Side-chain edits in a nanobody against UPF0102 protein NCTC12388_03338

A tyrosine ends the chain of the bacterial UPF0102 protein NCTC12388_03338, at the tip of an acidic tail. That tail, with nearby strands, helices and loops, forms the target site for a 119-residue nanobody. Every structure and outcome here is computed, and none comes from a binding measurement.

Target sequence: MTQEKGRVAEEKALAYLTKQRLKLVMKNYHCRFGEIDLIMNDSNYLVFIEVRSRASNQFGGGISSVTYTKRQKILKTAGCFLLEHQKYNQFALRFDVVSIDGKSASISWIKDAFGTDY

Starting nanobody: QLQLVESGGGLVQPGGSLRLSCEASGFDLSKQLAGWYRQAPGKQRELVAEINSGGSTDMADSVKGRFTISRDNAKNTVYLQMNSLRPEDTAIYYCAALVRINGPHRFYWGKGTPVTVSS

Predicted structure:
């Protein structure tokens, strides 16, 4: 994914999820283990969101489109975020995938796409 | 109830060693991302070491070569072996895990075990 296409996809995902009444907490959070595209609040959940944007995503669903290595990086990076933002320590956590088809611009939002139990 | 219980902290001289234990109950620690954090007086809590479900480990730069994290799945326990201890390692050490059991993920903390490194 090119940086420009990735940035466009992230903005589309943010706009879509905001219309779904999620509230932005932070974008493009980084720590030494990796990065998280979007962190948003969905009612009682703190949601860590991976955004995918490919015409040839080769996915059969949200889970298969995010590799094991990427999932582990996201989990570790979420831990970093919680360390820095302790007010969220008691929140329920969720790991979502948003996939945007580059040709049709259709959006697929897979809630609870992955976790520690794979 | 889901619990993480730390033990093994205490007073030790510089250059000494301690082994911290974190026993989990109510969930299978082998399936989780687990780790050790510490908070020195007047400072924010920081990551020390973590171990994922696949056994891969990551260590903070300040403790690399001196500390080792490991897991004993049969005892549902994560360990922090601390060698060559320095006064700056003085802190309360917390065990933590990112856990999912029949519901949402939650980040659980133990109550902490104090470690003092002083001559």
């Amino acid at each position: 994914m090119t940086q420009e296409k990735g940035r466009v996809a992230e903005e589309k995902a943010l706009a879509y999820l905001t219309k779904q009444r999620l509230k932005l907490v932070m974008k493009n959070y980084h720590c030494r283990f990796g990065e998280i595209d979007l962190i948003m609040n969905d009612s009682n959940y703190l949601v860590f969101i991976e955004v995918r944007s490919r015409a040839s995503n080769q996915f059969g669903g949200g889970i298969s489109s995010v590799t094991y290595t990427k999932r582990q990086k996201i989990l570790k990076t979420a831990g970093c975020f919680l360390l820095e933002h302790q007010k969220y320590n008691q929140f329920a956590l969720r790991f979502d995938v948003v996939s945007i088809d580059g040709k049709s611009a259709s959006i697929s939002w897979i809630k609870d796409a992955f976790g520690t139990d794979y | 109830q889901l619990q993480l219980v730390e033990s093994g902290g205490g007073l030790v001289q510089p250059g000494g060693s301690l082994r911290l234990s974190c026993e989990a109950s109510g969930f299978d620690l082998s399936k989780q991302l687990a780790g050790w954090y510490r908070q020195a007086p007047g400072k924010q809590r920081e990551l020390v070491a973590e171990i994922n479900s696949g056994g891969s480990t990551d260590m903070a730069d300040s403790v690399k070569g001196r500390f080792t994290i490991s897991r004993d799945n049969a005892k549902n326990t994560v360990y922090l072996q601390m060698n060559s201890l320095r006064p700056e390692d003085t802190a309360i050490y917390y065990c933590a895990a990112l856990v999912r059991i029949n519901g949402p993920h939650r980040f659980y903390w133990g109550k902490g075990t104090p470690v003092t490194v002083s001559s």

Numbering runs sequentially along each chain, not by an antibody scheme. All edits are in the binder, and each variant is built on and compared with the baseline, the best design so far.

Q: What does N102P, an asparagine-to-proline edit in CDR3, do to the starting design?

A: It gives a better predicted binder, which becomes the baseline. The start cannot be placed reliably on the target, and P102 makes no consistent contact, so contacts do not explain the gain. Proline restricts the backbone and may help shape the loop.

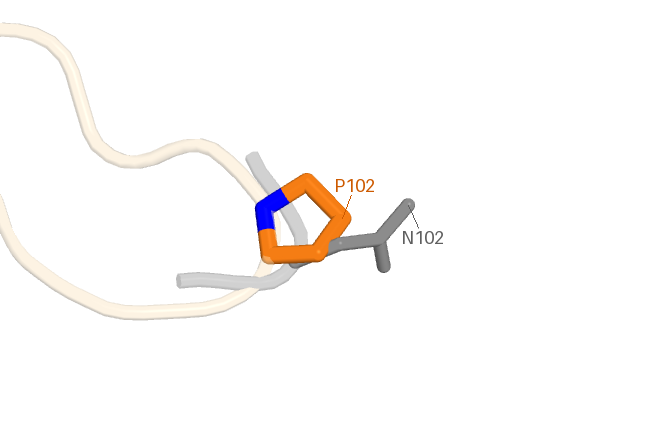
Close-up of N102P with the old side chain gray and the new one orange; target residues, otherwise blue, are too distant to be drawn. Dashes in these pictures mark polar contacts in a single prediction; some don't hold up in repeat predictions, and the text doesn't count them.

Q: How does K31T, lysine to threonine in CDR1, compare?

A: This variant is a poorer predicted binder, so K31 stays. The lysine only grazes target T116 and D117, while the threonine variant has no dependable placement. A long, positive side chain may suit the acidic tail even without close contact.

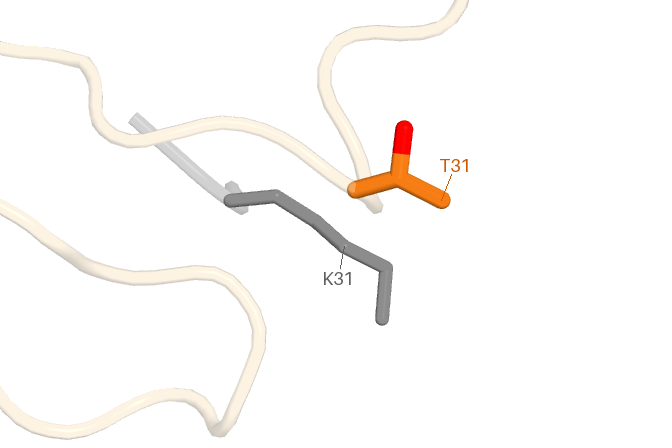
Close-up of K31T, with no target residue near enough to be drawn.

Q: What follows from L98V, which shortens a CDR3 leucine to valine?

A: A far poorer predicted binder results, and the edit is dropped. L98 rests against target L75, F95 and T116, where helix, strand and tail meet. The valine variant's pose is uncertain, perhaps because its side chain is too short to fill that junction.

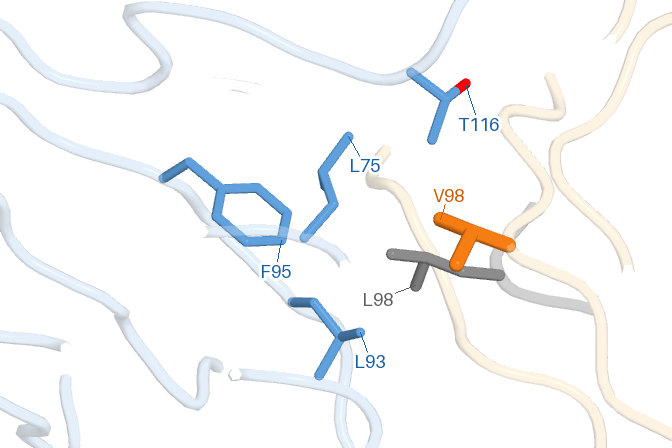
L98V beside target L75, L93, F95 and T116.

Q: How does L33Y, leucine to tyrosine in CDR1, fare?

A: It is a far poorer predicted binder, and L33 is kept. Leucine lies against L75 and K76 of a target helix; with tyrosine, no convincing complex emerges. The larger ring and its hydroxyl probably fit this space badly.

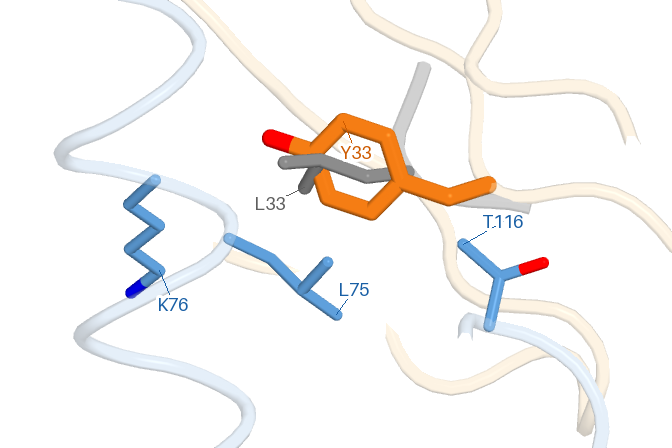
L33Y with target L75, K76 and T116.

Q: What happens when R100E reverses a charge in CDR3?

A: The design becomes a far poorer predicted binder, so the baseline stands. R100 forms salt bridges with target D112 and D117. Glutamate would put a negative charge beside these acids, a likely reason the variant has no reliable pose.

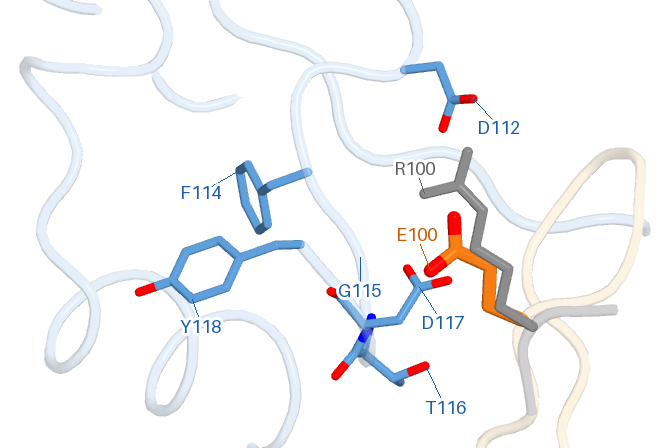
R100E laid onto the earlier design's pose, with target residues including D112, D117 and Y118.

Q: What is the effect of P104I, proline to isoleucine in CDR3?

A: The variant is a far poorer predicted binder and is set aside. P104 sits against A92 on a target strand, whereas the isoleucine variant cannot be placed with confidence. A bulky, branched side chain may crowd the strand or disfavor the bend of the loop.

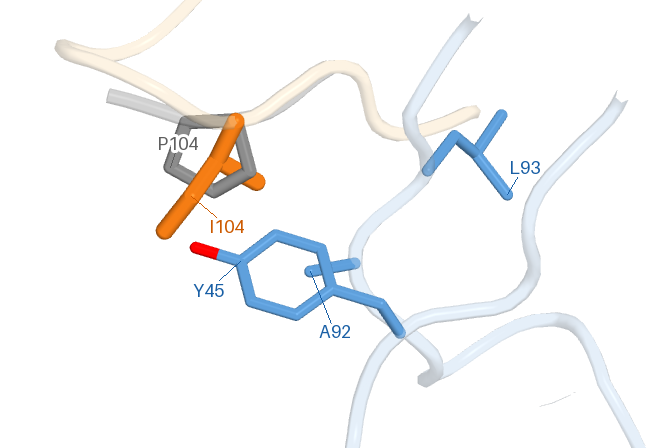
P104I near target Y45, A92 and L93.

Q: Where does H105Q, histidine to glutamine in CDR3, leave the design?

A: It leaves a poorer predicted binder, so H105 remains. H105 makes a backbone-to-backbone hydrogen bond with target L93, nestles against L93, F95 and G115, and hydrogen-bonds to the backbone of T116. The variant's pose is unresolved. Glutamine can also form hydrogen bonds, which suggests that the flat ring matters.

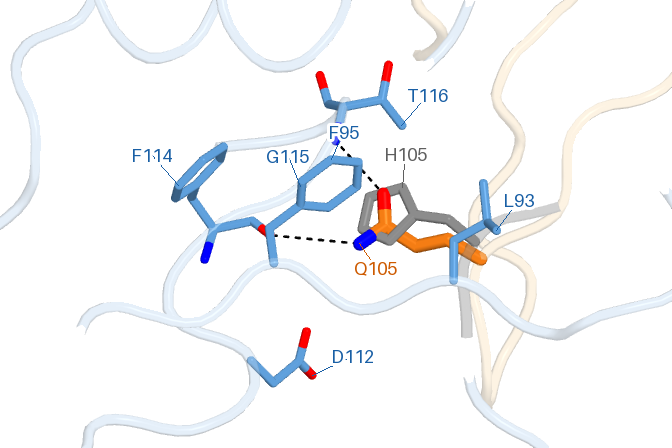
H105Q with target residues including L93, F95, G115 and T116.

Q: What about H105L, placing leucine at the same position?

A: This too is a poorer predicted binder and is not kept. No trustworthy pose shows whether the contacts with target L93 and F95 survive. Leucine offers nonpolar surface but neither a ring nor side-chain hydrogen bonding, so the site may favor histidine's combination of shape and polarity.

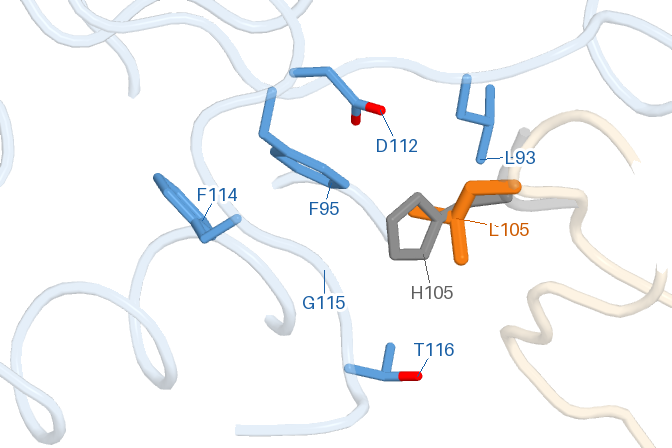
H105L among target residues including L93, F95, G115 and T116.

Q: How does R106S, arginine to serine in CDR3, turn out?

A: The result is a far poorer predicted binder, and R106 stays. Arginine hydrogen-bonds to the backbone of target Q90 and leans on A92. The variant has no clear placement, and serine is probably too short to do the same work.

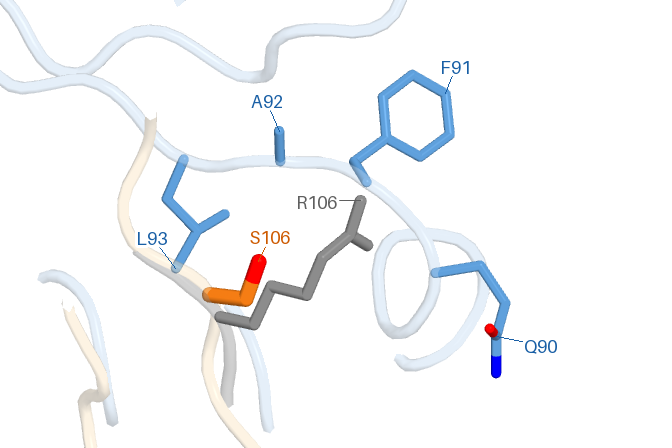
R106S alongside target Q90, F91, A92 and L93.

Q: What does L98N, leucine to asparagine in CDR3, bring?

A: It yields a far poorer predicted binder and is discarded. Leucine's fit against target L75, F95 and T116 gives way to an uncertain pose. Asparagine is similar in size but polar, so together with L98V this suggests a need for both reach and hydrophobicity.

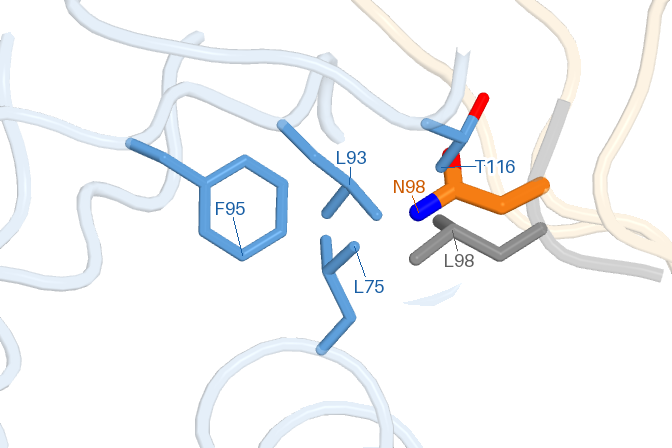
L98N beside target L75, L93, F95 and T116.

Q: How does the design respond to F107A, phenylalanine to alanine in CDR3?

A: It becomes a poorer predicted binder, so F107 is retained. The ring lies on L82 of a target helix. The alanine variant lacks a dependable pose, presumably because a methyl group cannot cover that nonpolar surface.

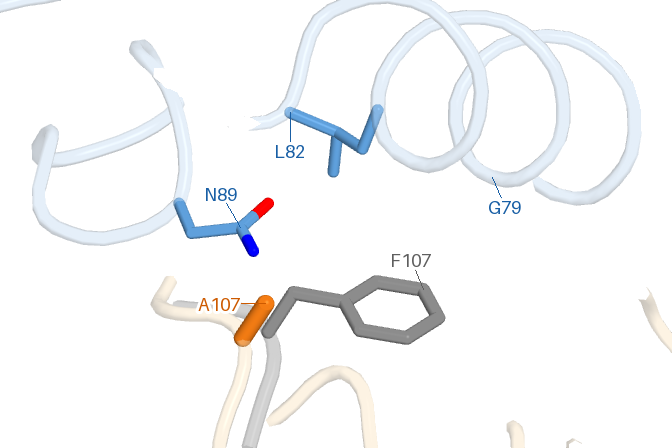
F107A with target G79, L82 and N89.

Q: What comes of Q32S, glutamine to serine in CDR1?

A: This variant is a far better predicted binder and becomes the baseline, with N102P retained. Q32 hydrogen-bonds to target T116, which S32 only brushes. However, binder K31 gains a backbone hydrogen bond to T116, and binder R100 now presses against target D117. The smaller side chain may let CDR1 settle closer to the tail.

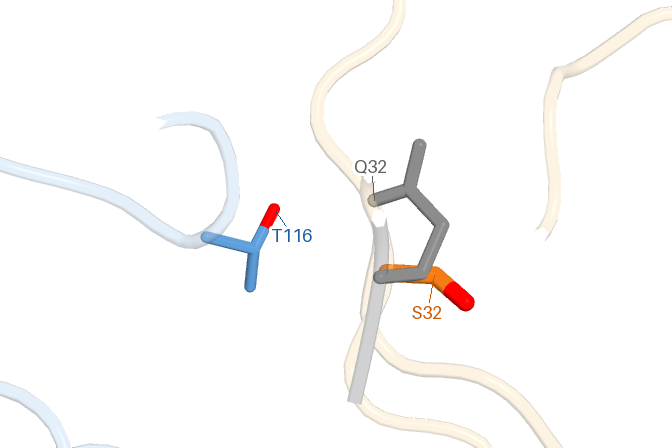
Q32S next to target T116.

Q: With S32 in place, what does R100E do?

A: Again it makes a far poorer predicted binder, and arginine stays. In this baseline R100 has salt bridges to target D112 and D117 and also lies against D117. The glutamate variant cannot be positioned reliably, consistent with charge repulsion in both backgrounds.

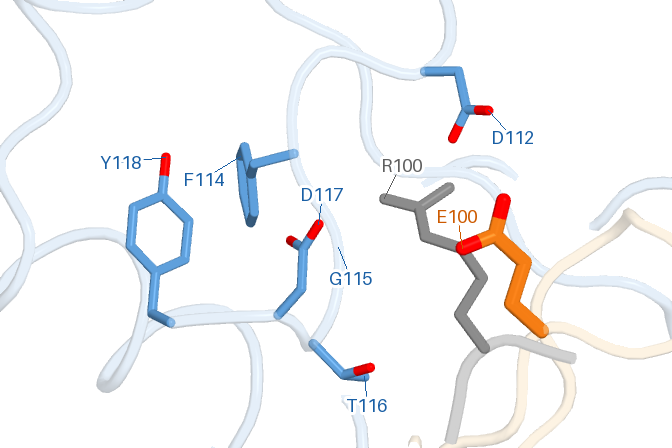
R100E with target residues including D112, D117 and Y118.

Q: How does P104G, proline to glycine in CDR3, compare?

A: It is a better predicted binder, and the edit joins the baseline. Proline's contact with target A92 gives way to glancing contacts with Y45, L93 and D112. Binder G103 gains a backbone hydrogen bond to target Y45, and binder L98 gains packing against F95, although R100 loses its packing against target D117 and H105 against L93. Taken with P104I, this suggests the position favors a compact residue that accommodates a turn.

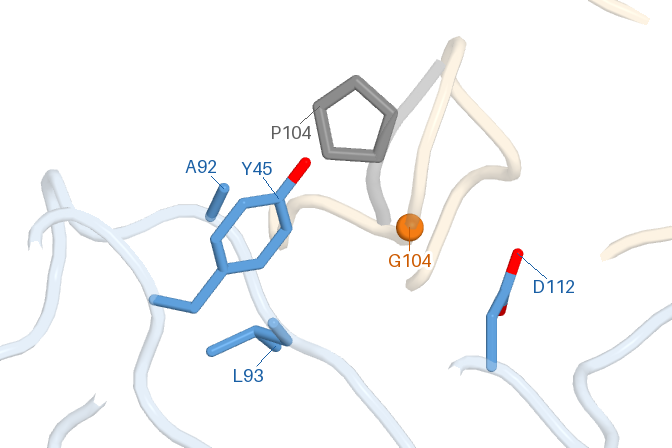
P104G near target Y45, A92, L93 and D112.

Q: What does R106S do now that the loop carries G104?

A: A poorer predicted binder results, so the baseline is unchanged. Arginine's hydrogen bond to the backbone of target Q90 disappears, and serine merely skims target F91 and L93. Binder N52 gains a hydrogen bond to target Y68, apparently too little to compensate.

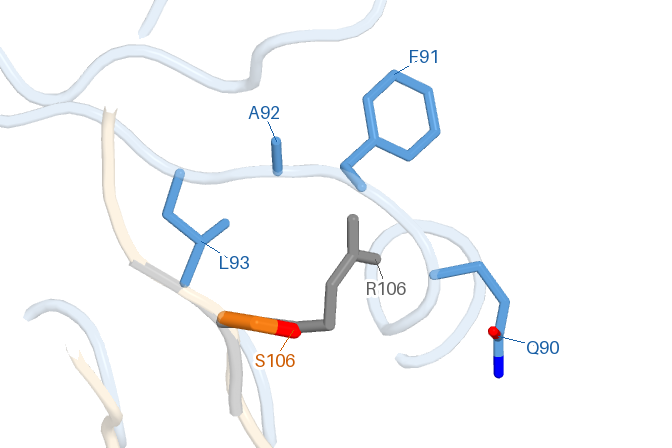
R106S with target Q90, F91, A92 and L93.

Q: What is the outcome of H105V, histidine to valine in CDR3?

A: The variant is a far poorer predicted binder and is dropped. Valine keeps the backbone hydrogen bond with target L93 and sits against L93 and F95, but lacks histidine's packing against G115 and T116 and its hydrogen bonds to T116.

Elsewhere, binder E50 gains a salt bridge with target K76, N52 a hydrogen bond to target Y68, and R106 contact with target A92. Binder L33, D58 and L98 lose their packing against target K76, F33 and F95, respectively. As with glutamine and leucine, the likely shortfall is the polar ring, which links the target's strand to its tail.

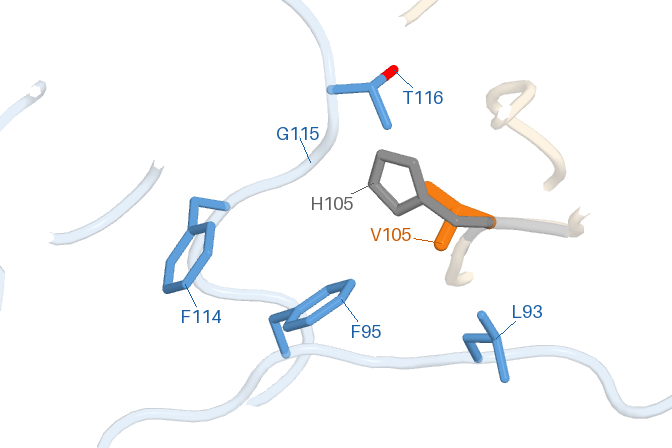
H105V with target L93, F95, F114, G115 and T116.

The best design overall is N102P+Q32S+P104G, a far better predicted binder than the start, with a confidently modelled interface.

Final sequence: QLQLVESGGGLVQPGGSLRLSCEASGFDLSKSLAGWYRQAPGKQRELVAEINSGGSTDMADSVKGRFTISRDNAKNTVYLQMNSLRPEDTAIYYCAALVRIPGGHRFYWGKGTPVTVSS

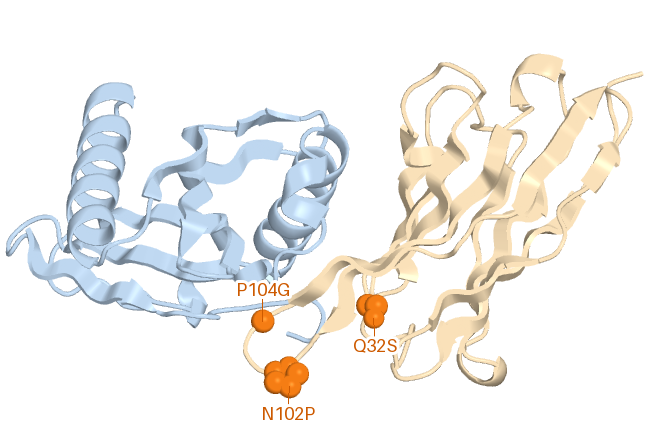
The whole final complex, with the target pale blue, the binder pale orange and the side chains that differ from the start as orange spheres.

The predictions favor a binder whose CDR3 ties together the target's helix, strand and tail. That means leucine at 98 against target L75, F95 and T116, and arginine at 100 for target D112, D117 and Y118. It also means histidine at 105 between target L93 and T116, a long arginine at 106 reaching the backbone of target Q90, and phenylalanine at 107 over target L82. In CDR1, they favor lysine at 31 near the tail and leucine at 33 against target L75 and K76.

Other modelled contacts are untested by edits. Binder Y37 and R45 meet target L83, while binder L47 and D58 meet target F33. Binder E50 and D58 engage target K76, and binder N52 and S53 hydrogen-bond to target Q72 and T116, respectively.

Around these contacts, the predictions favor small or loop-shaping residues in the binder: serine at 32, proline at 102 and glycine at 104. They disfavor negative charge at 100, tyrosine at 33, isoleucine at 104, a shorter or polar residue at 98, shortened side chains at 31, 106 or 107, and loss of the histidine ring at 105.